# Designing a minibinder against a Streptomyces I66 inhibitor

The target is an I66 family serine proteinase inhibitor from Streptomyces, or possibly one domain of it.

Target sequence: MSTKQLHIDGKPVAAEKGTLVVGGSAEGARWQIERQPQHGQNAYTITRDGSNEGWVAPDGAGRPITVRPLITTKSLPPHHPNNQLWQISPLDQGGHSITSLANELSAGVGGPDSSGSQPIVLGNGGTSSVVITNA

The binder is an 89-residue helical minibinder, which starts as: NNSILSADEEFNQYRRFFKQLMEAMARVEAEMKENPENLPELQKERAILLKYMRYLIKEMERLLKDGDPSEEQRRVLEEMIRRLKEKLQ

Predicted starting complex, target first:
């Protein structure tokens, strides 16, 4: 399996304290993107390289995407809840949108915090163009 | 047009999923033979597996059409599709 890096506006997409942010360390920005064809045409999980922690959609618009252990059934193939599944689609201007299967809201950049990092939010932050590259 | 994964990455992921589906179906089919009293639940499980097999066939066919797999990967994909379609009959 190959590892990906994700960037928004040239800054890495990383996990910090269980929250998805723009501007984290490059080592914290290594992701596994896996097709989940049992969940339909455009369904992926996105997990931290070397772990079972992955992107989880929040319950409300404008809230940060979290990174936490994914929950699945023990069956083979596993069944994932919709808040752990993502649609990834090319944008006309380049890069990709990333949209939750749970609510069809798109990943966007929230307002800056005092640390210089910006949380990635689901809805109410526009639709970020995510550049996906091999790590 | 799935530009985020290479043909090799997709092929390996679909081959792994194919193996999981075929193993799960074999277990369900053996259980249906061994425990006919559980047939209604086993038929529900089988129906879910058939649905997943249909989705996998579509994705493998897209890879063959649009993904430019190697000649060896093409032969393996075609064989996996054939085996999945046999289960759908």
């Amino acid at each position: 399996m190959s590892t990906k890096q994700l960037h928004i506006d040239g800054k890495p997409v990383a996990a910090e304290k269980g929250t998805l942010v723009v501007g984290g360390s490059a080592e914290g920005a290594r992701w596994q993107i896996e097709r989940q064809p049992q969940h339909g045409q455009n369904a992926y999980t996105i997990t931290r390289d070397g772990s079972n922690e992955g992107w989880v959609a929040p319950d409300g618009a404008g809230r940060p995407i979290t990174v936490r252990p994914l929950i699945t059934t023990k069956s083979l193939p596993p069944h994932h809840p919709n808040n752990q599944l993502w649609q990834i689609s090319p944008l006309d201007q380049g890069g990709h949108s990333i949209t939750s299967l749970a609510n069809e809201l798109s990943a966007g950049v929230g307002g800056p915090d005092s640390s210089g990092s910006q949380p990635i939010v689901l809805g109410n932050g526009g639709t970020s163009s995510v550049v996906i590259t091999n790590a | 047009n799935n530009s985020i994964l290479s043909a090799d990455e997709e092929f390996n992921q679909y081959r792994r999923f194919f193996k999981q589906l075929m193993e799960a179906m074999a277990r369900v089919e053996a259980e249906m033979k061994e425990n006919p009293e559980n047939l209604p639940e086993l038929q529900k499980e089988r129906a879910i597996l058939l649905k997943y097999m249909r989705y996998l066939i579509k994705e493998m066919e897209r890879l063959l059409k649009d993904g430019d797999p190697s000649e060896e990967q093409r032969r393996v994909l075609e064989e996996m599709i054939r085996r999945l379609k046999e289960k759908l009959q």

The site runs from a hydrophobic patch (target I33, Y44, I88 and I132), past target R35 and P37, to a loop carrying target L76 and P77. The binder covers it with its N-terminal loop and first two helices. All structures and binding effects here are computed estimates, and only experiments could confirm them.

Each candidate makes a few swaps in the parent sequence, meaning the best design so far. Residues belong to the binder unless labelled as the target's.

## Where the helices meet the target

The modeled complex suggests that E9->Q, L21->H and Y52->A together loosen binding greatly. In the parent sequence, E9 on helix 1 forms a salt bridge with target K4 and a hydrogen bond with target S2. L21, further along, and Y52, on helix 2, both rest against target P77. The candidate has no reliable docked position, plausibly because it gives up a charge pair and nonpolar contact at once.

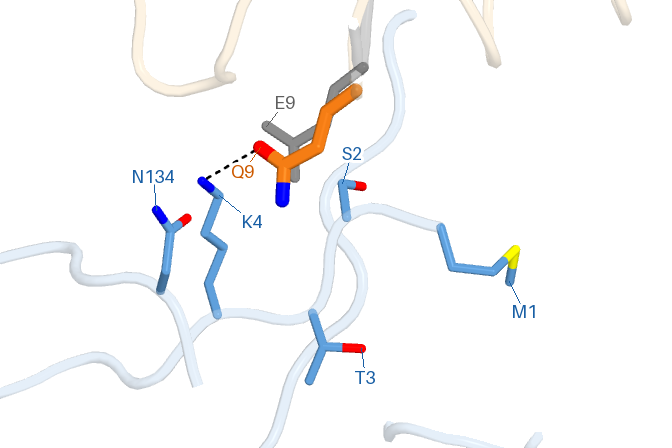
E9->Q near target S2 and K4, with the old side chain gray, the new one orange and target residues blue. The close-ups each come from a single predicted structure, whose polar contacts are dashed; the text goes by what most predictions agree on, which may be fewer bonds.

The N2->A, Q13->K, F17->Y candidate is predicted to engage the target far less strongly than the parent sequence. N2 has no stable contact to lose, but Q13 hydrogen-bonds to the backbone of target I33 and R35, and F17 covers target P37, Q38 and P77. The model cannot place this candidate with confidence. One suspect is lysine, which can donate hydrogen bonds but, unlike glutamine, cannot accept them.

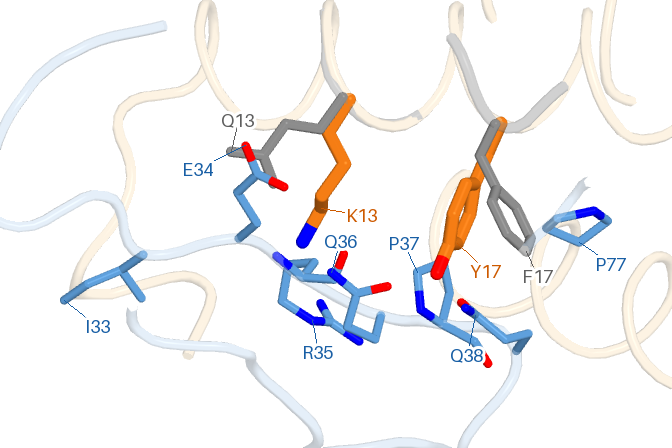
F17->Y and Q13->K overlaid on the parent's pose, near target I33, R35, P37 and P77.

E10->W with Y55->D sharply weakens predicted binding. E10 on helix 1 pairs with target R35, while Y55 on helix 2 lies over target Q38 and G40. Tryptophan removes the countercharge and aspartate removes the broad ring. No dependable pose emerges, and either swap could be responsible.

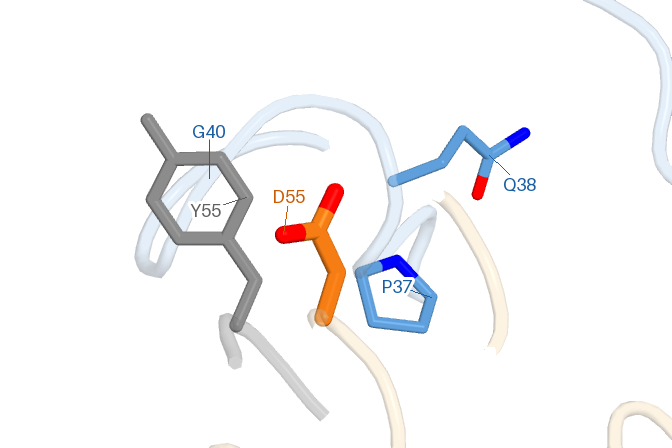
Y55->D beside target P37, Q38 and G40.

## The N-terminal loop and the P77 region of the target

For I4->L plus Q13->Y against the parent sequence, the computed advantage goes heavily to the parent. I4 sits in the hydrophobic patch, and its backbone hydrogen-bonds to target K4. The candidate's placement is uncertain. Since leucine keeps the nonpolar character, losing the Q13 amide seems the likelier cause.

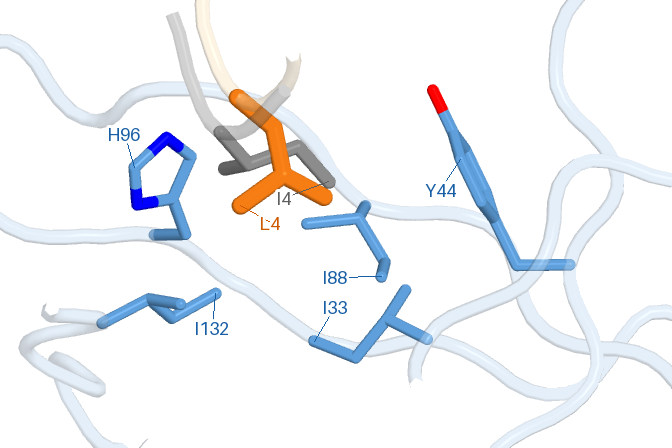
I4->L among target I33, Y44, I88, H96 and I132.

The predicted effect of I4->P with A24->G is strongly positive. Proline keeps contact with target Y44 and I88, though it touches less of the patch than isoleucine and loses the backbone hydrogen bond. G24 on helix 1 only grazes target L76, which alanine sat against. Meanwhile L5 reaches target Y44, E23 reaches target L76, and Q13 gains a hydrogen bond to target S2. Proline may stiffen the loop in a useful shape, though its share cannot be separated from glycine's. This becomes the parent sequence.

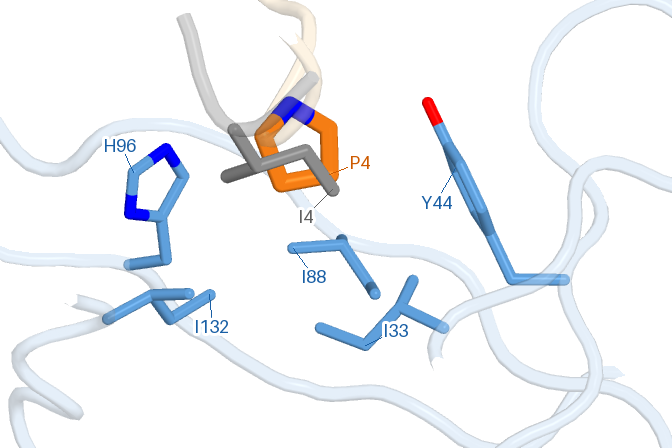
I4->P with target I33, Y44, I88, H96 and I132.

With L21->F and Y52->E included, the binder is expected to outbind the parent sequence. Leucine touches only target P77, whereas the larger phenylalanine spans target Q38 as well. E52 gives up tyrosine's contact with target P77, but keeps the hydrogen bond to target H79 and lies against that ring. In effect, the aromatic group beside target P77 now comes from helix 1, which may give a better fit. Both swaps carry forward.

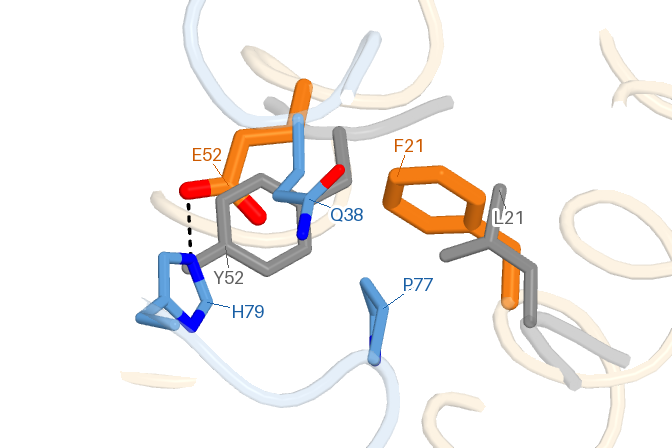
Y52->E and L21->F around target Q38, P77 and H79.

Modeling suggests that P4->N with E59->V leaves binding much looser than in the parent sequence. Asparagine puts a polar, more flexible residue where proline meets target Y44 and I88. On helix 2, valine cannot reproduce the salt bridge from E59 to target R35. With no trustworthy pose, the two losses cannot be told apart.

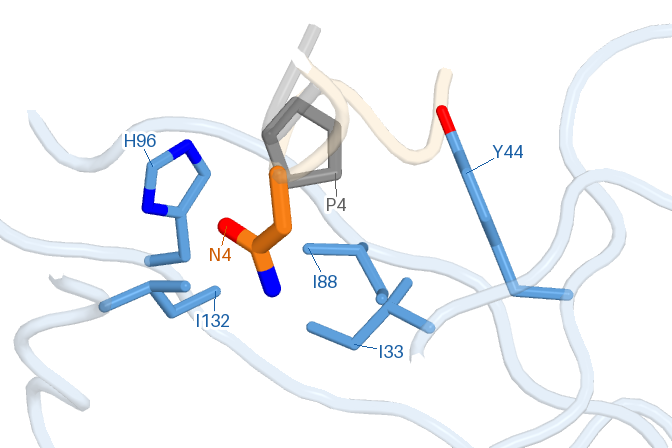
P4->N overlaid on the parent's pose, near target Y44, I88 and I132.

## Around target R35

The E10->D, Q13->F, L56->H candidate engages the target far more weakly in the prediction. Aspartate shortens the partner of target R35, phenylalanine cannot make the Q13 hydrogen bonds to the target backbone, and histidine adds polarity where L56 on helix 2 touches target P37. The model finds no convincing arrangement.

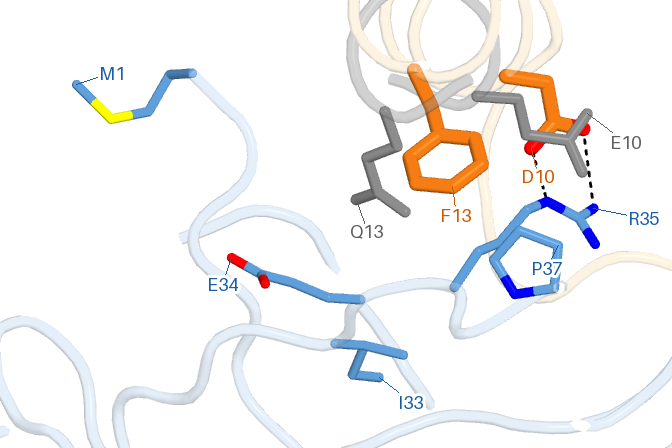
Q13->F and E10->D near target I33, E34 and R35.

E10->D with V76->A leaves predicted binding about as it is. D10 still forms the salt bridge with target R35, and position 76 on helix 3 has no lasting target contact either way. The shorter acid appears acceptable, which points to Q13->F or L56->H as the trouble in the previous candidate. The parent sequence stays.

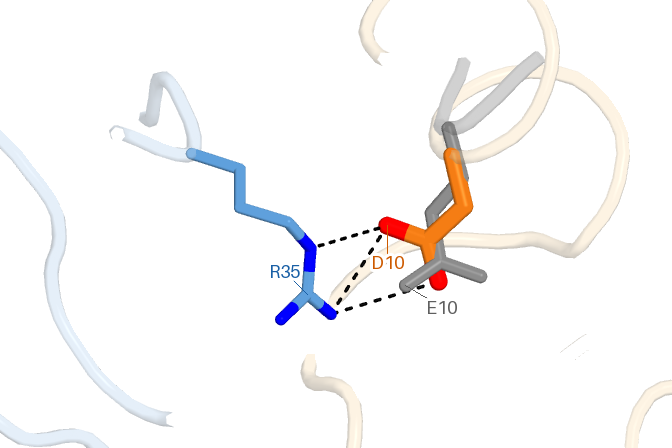
E10->D beside target R35.

Comparing E10->M, F21->H and E59->Y with the parent sequence, the model favors the parent by a wide margin. M10 loses hold of target R35, and H21 keeps target P77 but not Q38. Y59 looks well connected, touching target R35 and P37 and hydrogen-bonding to the backbone of target G40 and Q41. However, neither position now offers target R35 a salt bridge, and the added contacts apparently cannot make up for the losses.

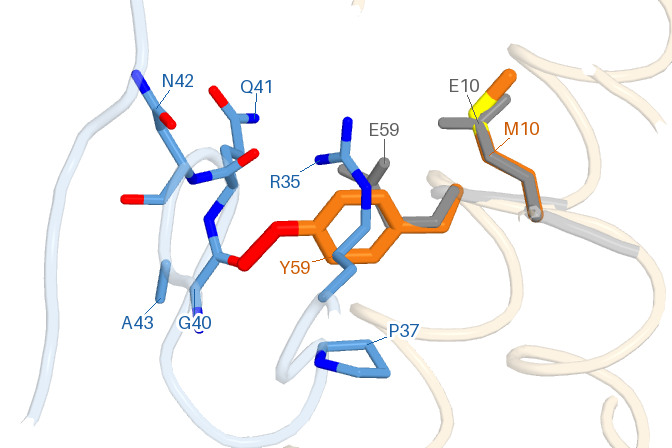
E59->Y and E10->M around target R35, P37, G40 and Q41.

## The helix 1 face and target P37

The computed effect of F17->V, E23->I and E59->Q is positive. V17 touches only target P37, where phenylalanine spread across target Q36 to Q38 and P77. On helix 1, I23 makes a nonpolar contact with target L76, which glutamate hardly reached. Q59 trades the salt bridge for hydrogen bonds to the backbone of target P37 and G40, while E10 remains to pair with target R35. Y14 also regains target P37, and R62 hydrogen-bonds to target Q41. A smaller residue at 17 may let the helices settle differently, but the credit belongs to the set, which becomes the parent sequence.

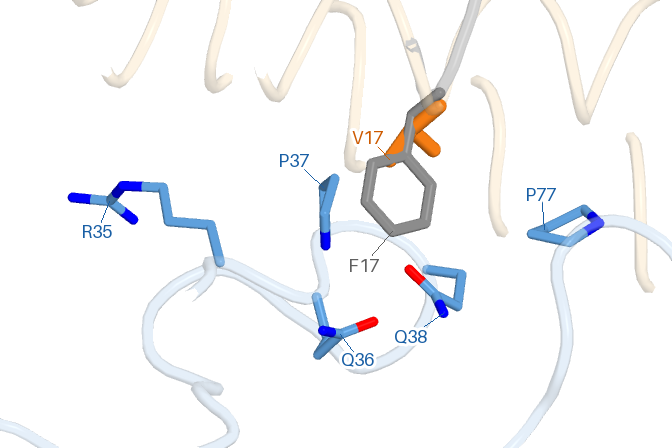
F17->V near target Q36, P37, Q38 and P77.

As long as it carries N2->S, Y14->I and F21->Y, the binder is predicted to fall far short of the parent sequence. S2 touches target P90 just as asparagine does. I14 stays against target R35 and P37 but lacks tyrosine's hydrogen bond to target R35. Y21 loses target Q38, and E52 slips from its snug position against target Q38 and H79. The lost hydroxyl at 14 and the added one at 21 could each contribute.

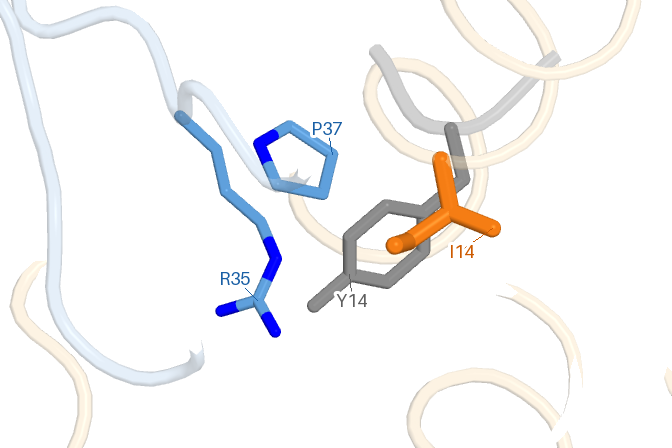
Y14->I next to target R35 and P37.

The model indicates that Q13->Y, R27->Y and K58->R loosen binding severely, and it gives no reliable pose. R27 on helix 1 only brushes target L76, and K58 on helix 2, which touches target Q41, is replaced by another basic residue. That leaves the loss of the Q13 backbone hydrogen bonds as the leading explanation, consistent with the earlier swaps there.

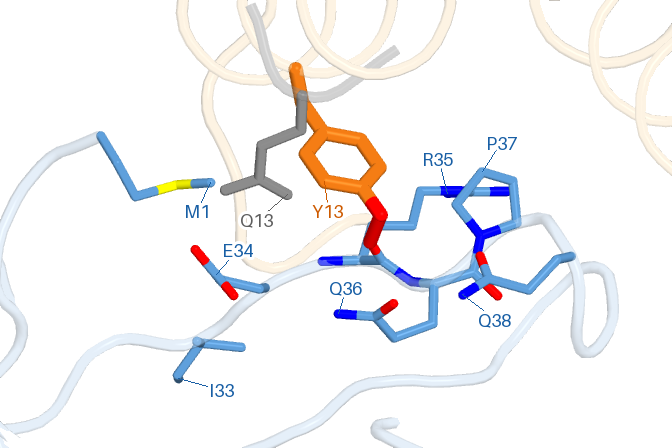
Q13->Y near target I33, E34 and R35.

The E10->P, F21->N candidate is expected to engage the target much less strongly than the parent sequence. Proline removes the salt bridge to target R35 and may distort helix 1. Asparagine offers little to replace the ring lying against target Q38 and P77. Where this binder would sit remains unresolved.

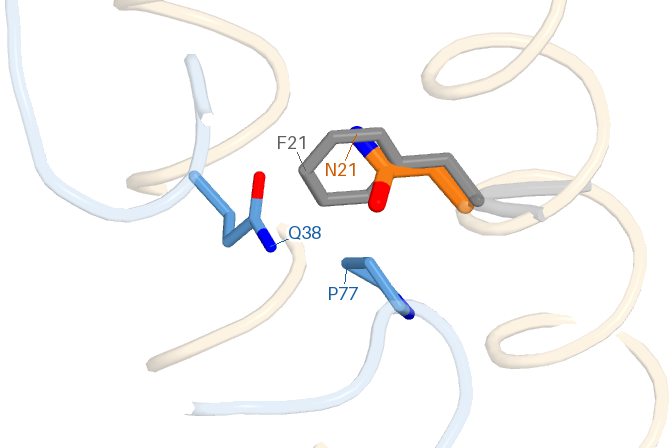
F21->N overlaid on the parent's pose, beside target Q38 and P77.

## Polar contacts along the rim

R27->K with K58->S leaves modeled binding essentially unchanged. K27 skims target L76 as arginine does. S58 hydrogen-bonds to target Q41, while R62 loses its own bond to that residue, so the changes may cancel. Neither swap is kept.

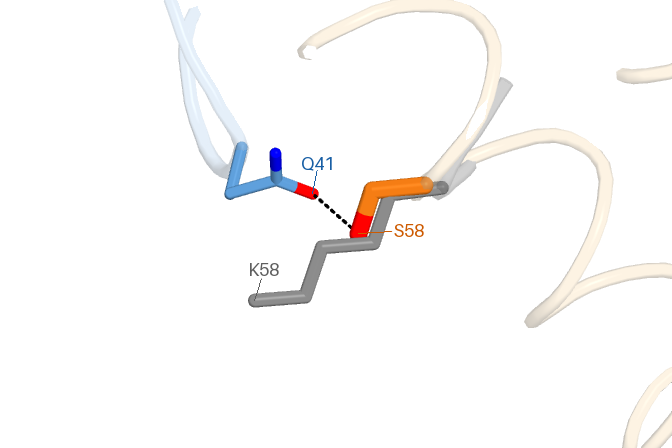
K58->S beside target Q41.

Between E52->D plus R62->M and the parent sequence, the predicted advantage lies with the parent. D52 keeps the hydrogen bond to target H79, but the shorter side chain no longer lies against its ring. M62 on helix 2 cannot replace arginine's hydrogen bond and scarcely reaches target Q41. Both losses may matter, and the parent sequence stands.

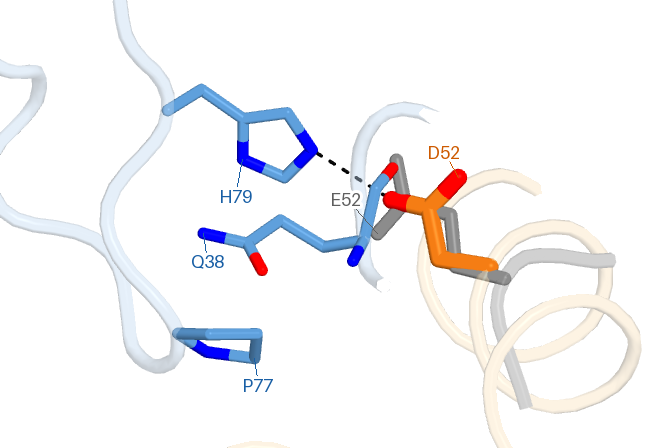
E52->D near target Q38, P77 and H79.

The expected effect of E10->Q with R16->Q is negative. Neither glutamine holds a steady contact. R16 on helix 1 only grazes target E34 and R35 to begin with, so the lost E10 salt bridge is the more probable cause. A new hydrogen bond from Q59 to target R35 does not appear to compensate, and the swaps are dropped.

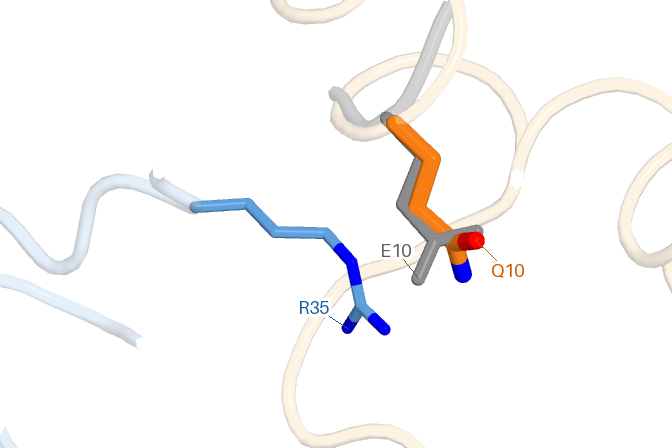
E10->Q beside target R35.

## What this target wants from a binder

The best design combines I4->P, F17->V, L21->F, E23->I, A24->G, Y52->E and E59->Q. It is predicted to bind far better than the start, with a confidently modeled interface.

Its sequence is: NNSPLSADEEFNQYRRVFKQFMIGMARVEAEMKENPENLPELQKERAILLKEMRYLIKQMERLLKDGDPSEEQRRVLEEMIRRLKEKLQ

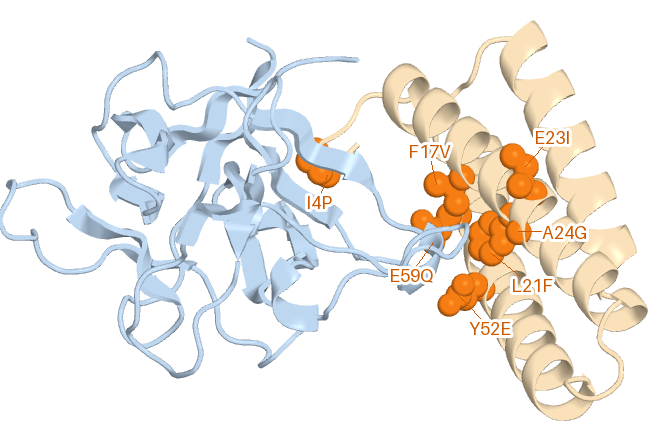
The final complex, with the target pale blue, the binder pale orange and side chains that differ from the start as orange spheres.

The predictions favor a polar core on helix 1: glutamine at 13 to bond with the target backbone, and an acid at 10 for target R35, where aspartate also serves. Every candidate that replaces Q13 or removes that charge fares worse, although always alongside other swaps. E9, paired with target K4, and Y14, bonded to target R35, also look worth keeping.

Around that core, the models favor fitted nonpolar contacts: P4 and L5 on the hydrophobic patch, V17 and L56 on target P37, F21 on target Q38 and P77, and I23 on target L76. On helix 2 they favor glutamate at 52 to reach target H79, Y55 over target G40, and glutamine at 59 for the backbone of target P37 and G40. Positions 27, 58 and 76 tolerate at least some change.

The predictions argue against lysine or aromatic rings at 13, uncharged residues at 10, and polar groups at 21. They also caution against choosing a side chain just because it touches more of the target, since the designs with P4 and V17 improve while those positions touch less.